Student: The target is a bacterial ISL3 family transposase.

Target sequence: MNEQRKVEQKSHAEKLKKNWRFLLKNRANINHYEYKTWKSFRAPKYPFLTEAMMIDRLLSFSTPLKEAYPVFHELVEAFRDKDPDLLFSLLAELPETLDEGFREKLQNLLIYEEGIGNAMIYPYSNGKIEAKNTHIKTMKRVSYGFKSFENMKIRIFLTNQLIKVR

Starting binder: QDILEIFREIFKELYRIIMGDDDDDDFDEDFEDLLFDDDDGDPDYAVIILQLFTPFLELIIREIFSSR

Tutor: All structures here are computed, and every verdict on binding comes from those models rather than from measurement.

Student: The binder's loop residue Asp42 has no stable partner, while Ile49, in its third helix, rests on target Phe79. Any binding penalty from Asp42→Asn with Ile49→Met?

Tutor: None; the prediction is a bonus, so this variant becomes the baseline. Asn42 meets target Tyr124, and Met49 spans target Val76 and Phe79. Flexible methionine may cover that hydrophobic patch better, though either substitution could be responsible.

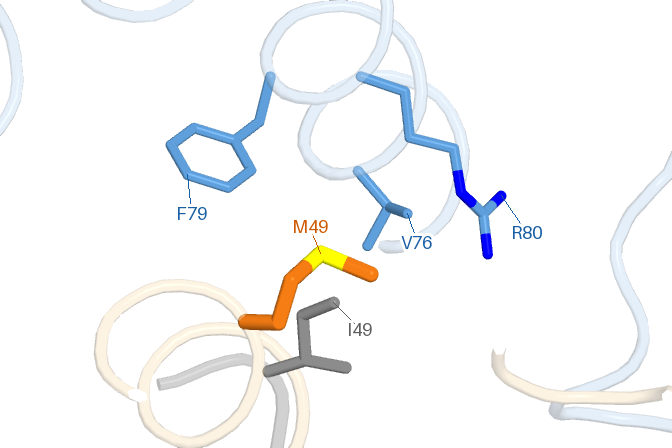
Ile49→Met by target Val76, Phe79 and Arg80, with the old side chain gray, the new one orange and the target blue. Only one of the repeated predictions is pictured each time, with dashes for its possible hydrogen bonds; the discussion ignores those that don't recur across predictions.

Student: Binder Ile17 touches target Lys153 and Ile156, Leu50 touches Phe149, and Ile60 touches Trp20, Leu23 and Leu24. Are Ile17→Met, Leu50→Ile and Ile60→Val a gain or a loss?

Tutor: Seemingly neither in the models, and the baseline stays. Met17 moves to target Phe157, Ile50 adds Phe146, and Val60 touches Trp20 and Leu65. These hydrophobic swaps probably trade comparable contacts.

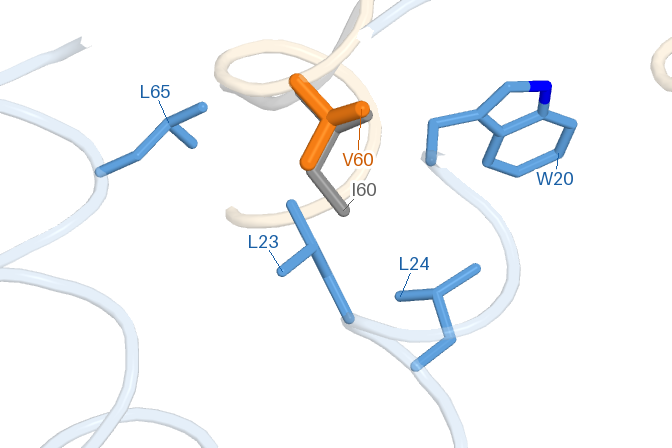
Ile60→Val by target Trp20, Leu23, Leu24 and Leu65.

Student: In the third helix, Ile48 lies against target Phe79, Ile116 and Ile136, Leu57 against Leu24, and Ile61 against Met152 and Ile156. Are Ile48→Asp, Leu57→Phe and Ile61→Arg bad news?

Tutor: Yes, predicted binding suffers. The binder shifts, Asp48 keeps only target Phe79, Phe57 touches Trp20 and Leu24, and Arg61 has no lasting partner. Putting charges against hydrophobic surfaces is a plausible cost, but no substitution is isolated.

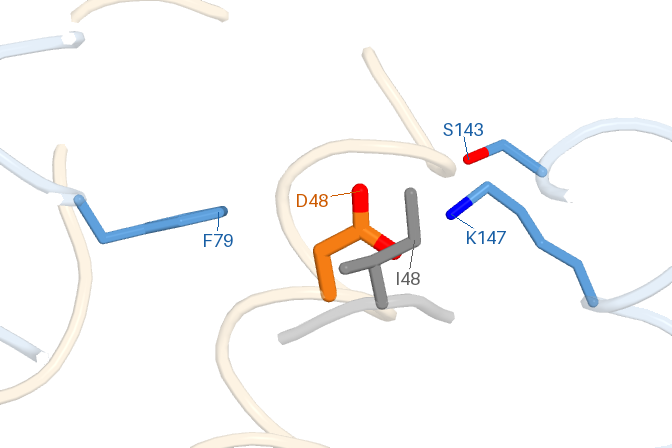
Ile48→Asp by target Phe79, Ser143 and Lys147, with the old binder overlaid on the new pose.

Student: Binder Phe31 contacts target Arg21 and Leu24, Leu59 contacts Pro64, Leu65, Asp99 and Phe102, and Arg68 grazes Gln9. Do Phe31→Trp, Leu59→His and Arg68→His do anything to binding?

Tutor: Not really, by prediction. The binder docks differently, with Trp31 on target Phe149 and neither histidine engaged. The contacts don't explain the tie.

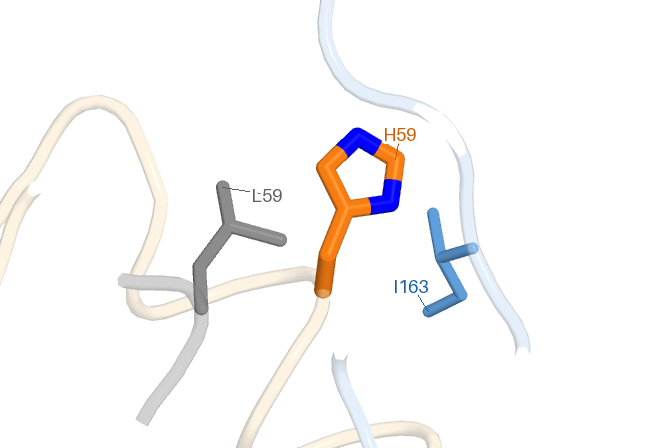
Leu59→His by target Ile163, with the old binder overlaid on the new pose.

Student: Gly41, in a binder loop, just brushes target Tyr124. Any penalty from Gly41→Leu?

Tutor: None predicted, and no bonus either. Leu41 finds no consistent partner, so its bulk seems to add nothing.

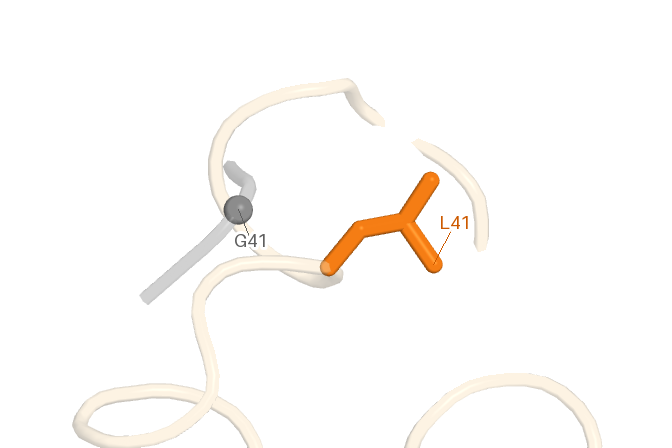
Gly41→Leu, with the old binder overlaid on the new pose and no target residue close enough to draw.

Student: The binder's loop residues Asp23 and Asp37 have no regular contacts. Gain or loss from Asp23→Trp with Asp37→Leu?

Tutor: A wash in the models, despite a different pose. Trp23 stays unengaged and Leu37 only skims target Lys140, so neither appears to find a hydrophobic site.

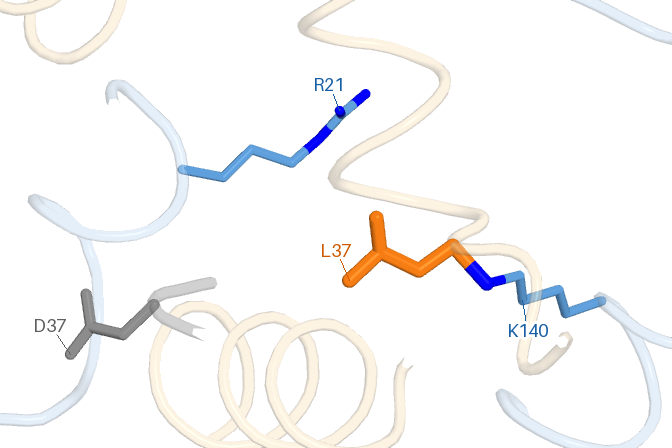
Asp37→Leu by target Arg21 and Lys140, with the old binder overlaid on the new pose.

Student: In the first helix, Ile10 touches target Phe149 and Met19 touches Lys18; Ser67, ending the third, is free. Are Ile10→Glu, Met19→Ser and Ser67→Met bad news?

Tutor: No, good news: predicted binding rises, and all three enter the baseline. The pose shifts, Glu10 disengages, and Ser19 hydrogen-bonds to target Arg21. Met67 nestles among target Gln9, His12, Ala13, Leu16, Phe61 and Ser62. Filling that site could anchor the helix end, though the credit belongs to the trio.

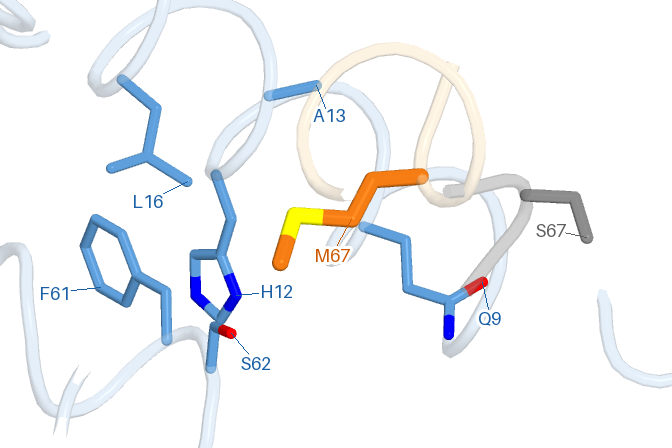
Ser67→Met among target Gln9, His12, Ala13, Leu16, Phe61 and Ser62, with the old binder overlaid on the new pose.

Student: Binder Ile18 and Leu57 both lean on target Trp20, and Ile18 has a backbone hydrogen bond with target Lys17. Do Ile18→Leu and Leu57→Phe do anything?

Tutor: Yes, they weaken modelled binding. Both still touch Trp20, while Leu18 lies against Lys17 without the hydrogen bond. That loss, or crowding by the phenyl ring, might be the cause.

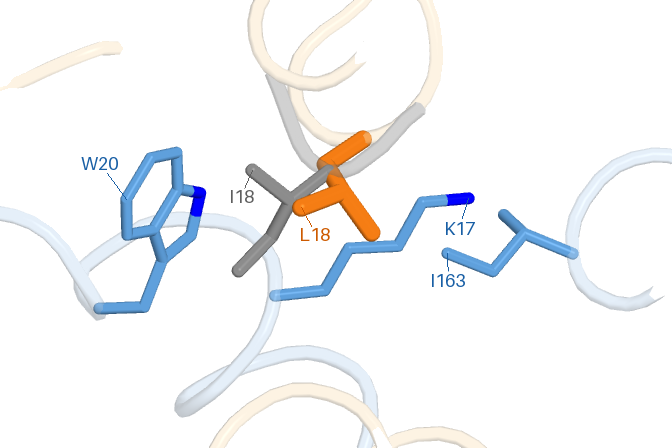
Ile18→Leu by target Lys17, Trp20 and Ile163, with the old binder overlaid on the new pose.

Student: Binder Asp25 forms a salt bridge with target Arg21, and Asp26 touches target Phe22 and Trp38 and bonds to the Lys39 backbone. Any penalty from Asp25→Glu and Asp26→Glu, alongside Ile18→Leu?

Tutor: No predicted penalty or bonus. In a shifted pose, Glu25 loses the bridge, while Glu26 drops target Phe22 but hydrogen-bonds to Ser40. Leu18 makes backbone bonds with target Lys17 and Trp20. Its tolerance here casts suspicion on Phe57 in the previous variant.

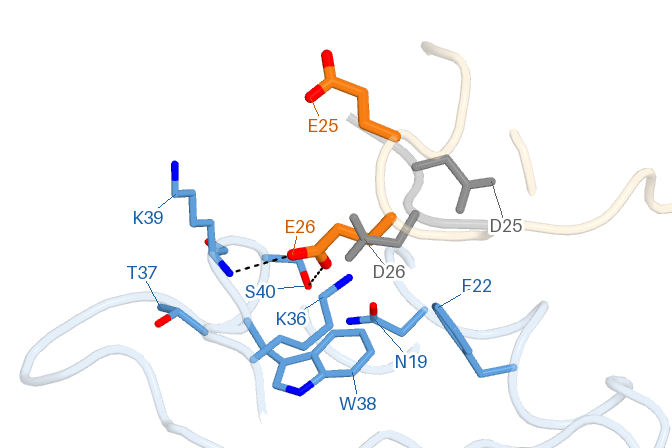
Asp25→Glu and Asp26→Glu near target Phe22, Trp38, Lys39 and Ser40, with the old binder overlaid on the new pose.

Student: On this baseline, Gly41 has no stable target contact. Is Gly41→Leu a gain or a loss here?

Tutor: Seemingly a loss, computationally. Leu41 again lacks a partner, so its contacts offer no explanation. Glycine's flexibility may matter more in this background than in the earlier one.

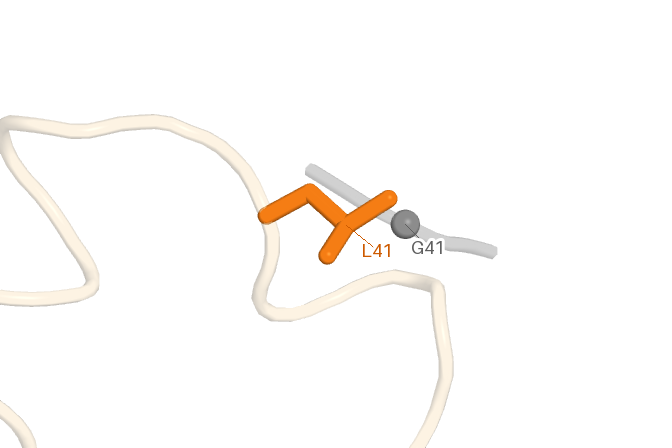
Gly41→Leu, with the old binder overlaid on the new pose and no target residue within drawing range.

Student: Phe11, in the first helix, only grazes target Leu24. Is Phe11→Ile bad news?

Tutor: No, the prediction is neutral. Ile11 touches target Trp20 instead, apparently exchanging one modest hydrophobic contact for another.

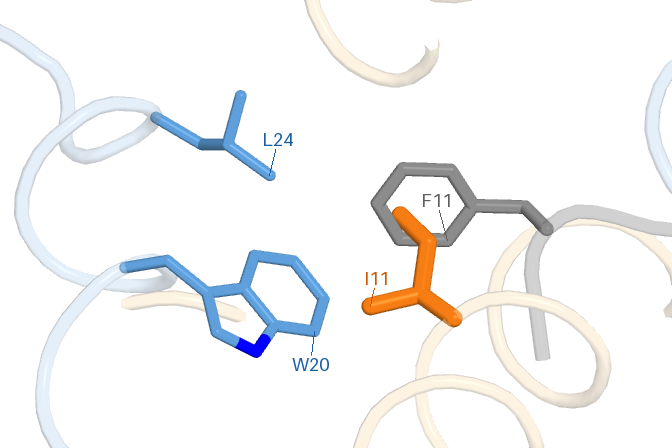
Phe11→Ile by target Trp20 and Leu24, with the old binder overlaid on the new pose.

Student: Asp30, in the second helix, currently has no firm partner. Does Asp30→His do anything?

Tutor: Yes, it strengthens predicted binding and joins the baseline. His30 lies against target Arg21. As the pose shifts, binder Asp26 forms a salt bridge with that arginine, and binder Leu34 and Met49 engage target Arg80. A histidine ring can stack against arginine, which may help settle this region.

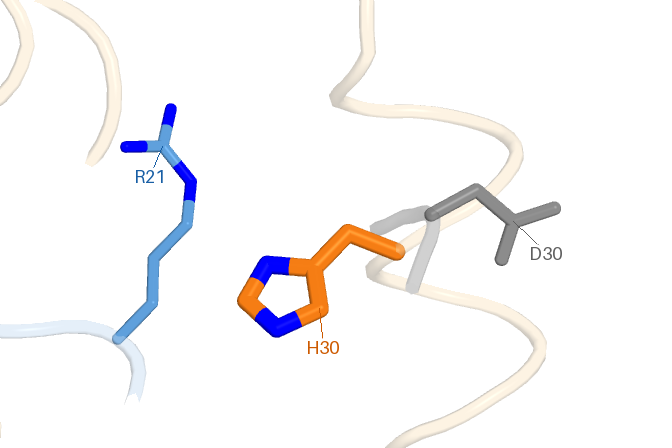
Asp30→His by target Arg21, with the old binder overlaid on the new pose.

Student: Binder Ile6 is free, Tyr15 rests on target Trp20 and hydrogen-bonds to Arg21, and Ile60 contacts Leu23 and Leu65. Any penalty from Ile6→Leu, Tyr15→Arg and Ile60→Ala?

Tutor: Yes, a predicted penalty. Leu6 reaches target Phe146, but Ala60 scarcely meets Leu65, and Arg15 puts a positive charge beside target Arg21. The pose shifts, and binder Asp23 and Asp26 lose their bridges to that arginine. Repulsion and lost packing could both contribute.

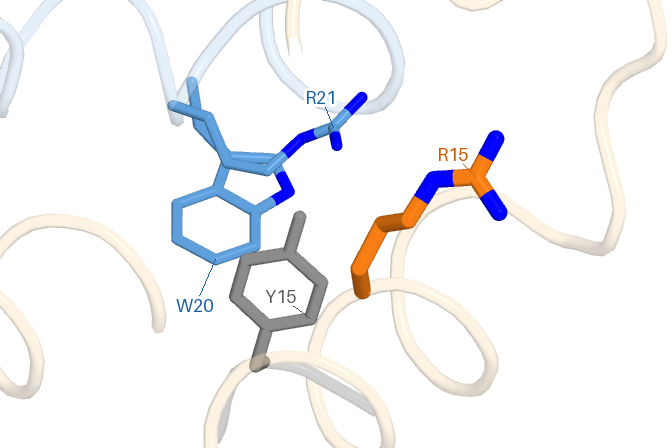
Tyr15→Arg by target Trp20 and Arg21.

Student: Binder Pro55 sits against target Phe102 and Lys105, and Leu57 against Trp20. Gain or loss from Pro55→Ile with Leu57→Phe?

Tutor: The models suggest a loss. Ile55 adds target Leu106 and Leu109, and Phe57 keeps Trp20, but contacts elsewhere go, including binder Asp26's bridge to target Arg21. Proline may usefully shape the helix. Also, every variant with Phe57 has fared worse, though it never appears alone.

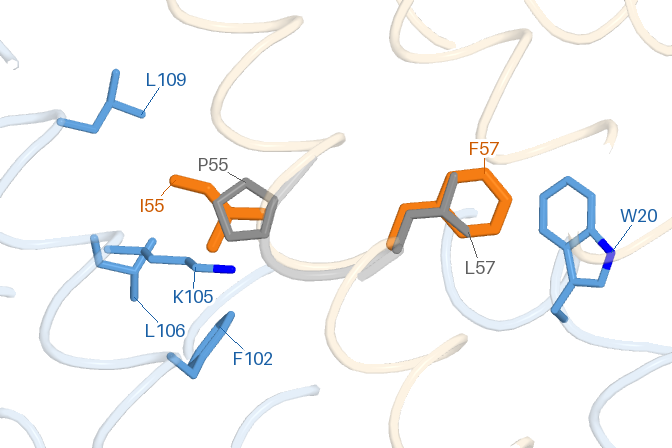
Pro55→Ile and Leu57→Phe by target Trp20, Phe102, Lys105, Leu106 and Leu109.

Student: Binder Leu52 contacts target Leu75, Val76 and Leu109, and Ile64 contacts Leu16 and Lys17. Are Leu52→Met and Ile64→Val bad news?

Tutor: No, neutral news in the models. With a shift in pose, Met52 trades target Leu109 for Phe79, and Val64 keeps both partners. These sites seem to accept similar hydrophobic side chains.

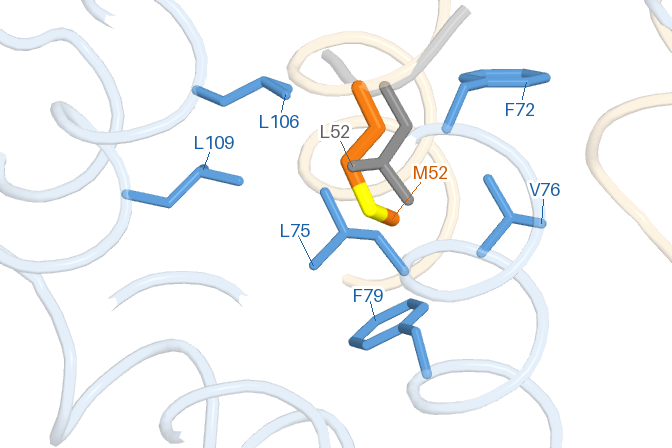
Leu52→Met by target Leu75, Val76, Phe79 and Leu109.

Student: Binder Leu59 fits among target Pro64, Leu65, Asp99 and Phe102, while Arg68 brushes Ala13. Do Leu59→Ala and Arg68→Phe do anything?

Tutor: Not really; predicted binding holds as the pose shifts. Ala59 keeps only faint contacts, and Phe68 lies on target Lys10 and Ala13. The ring may compensate, or Leu59 may be dispensable, as the earlier histidine variant also suggests.

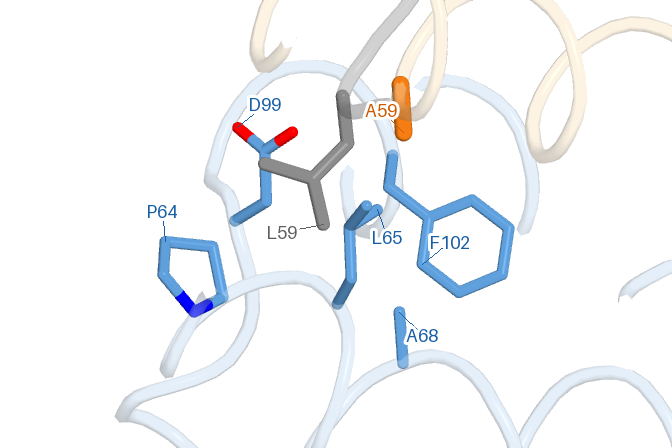
Leu59→Ala by target Pro64, Leu65, Ala68, Asp99 and Phe102.

Student: Gln51, in the third helix, touches target Leu109. Any penalty from Gln51→Met?

Tutor: None predicted, nor a bonus. The pose shifts and Met51 adds target Tyr112, evidently too little to displace the baseline.

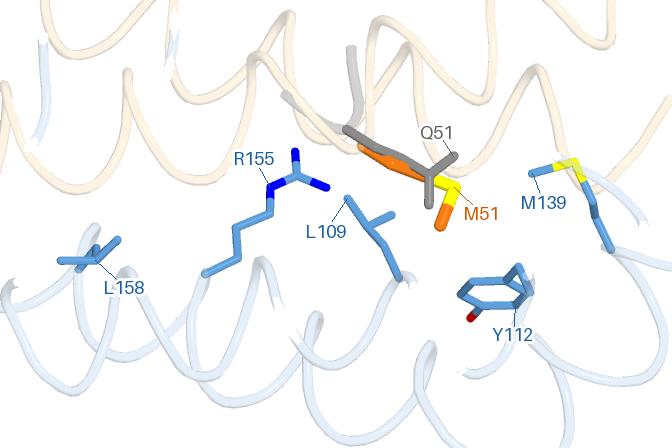
Gln51→Met by target Leu109, Tyr112 and Met139.

Student: Which design is best overall?

Tutor: The one carrying Ile10→Glu, Met19→Ser, Asp30→His, Asp42→Asn, Ile49→Met and Ser67→Met. It is predicted to bind far better than the start, with a confidently modelled interface.

Final binder: QDILEIFREEFKELYRIISGDDDDDDFDEHFEDLLFDDDDGNPDYAVIMLQLFTPFLELIIREIFSMR

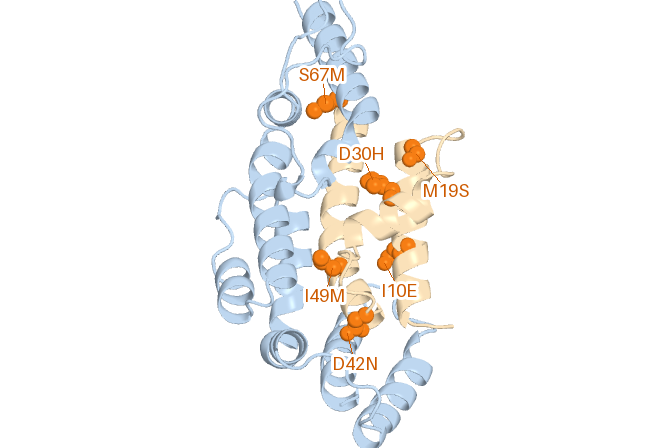
The final complex, with the target pale blue, the binder pale orange and side chains that differ from the start as orange spheres.

Student: What does this target want from a binder?

Tutor: The predictions favor a hydrophobic face along the binder's third helix. Tyr45, Ile48, Met49 and Leu52 cover the target patch around Val76 and Phe79. Binder Phe53 and Phe56, never varied, bring aromatic rings to target Leu24 and Phe72, while binder Ile60, Ile64 and Met67 extend the face toward target Leu65 and Leu16. Alongside, binder Glu58 and Arg62 pair with the opposite charges of target Lys105 and Asp99.

Around target Arg21, the models favor rings, hydrogen-bonding groups and acids: binder Tyr15, Ser19, Asp23, Asp26 and His30. Only His30 improves the prediction as a lone substitution.

They argue against leucine at binder position 41 and, less certainly because these come in groups, against charges at 48 and 61, arginine at 15, alanine at 60, isoleucine at 55 and phenylalanine at 57. Extra hydrophobic contacts alone do not reliably raise predicted binding.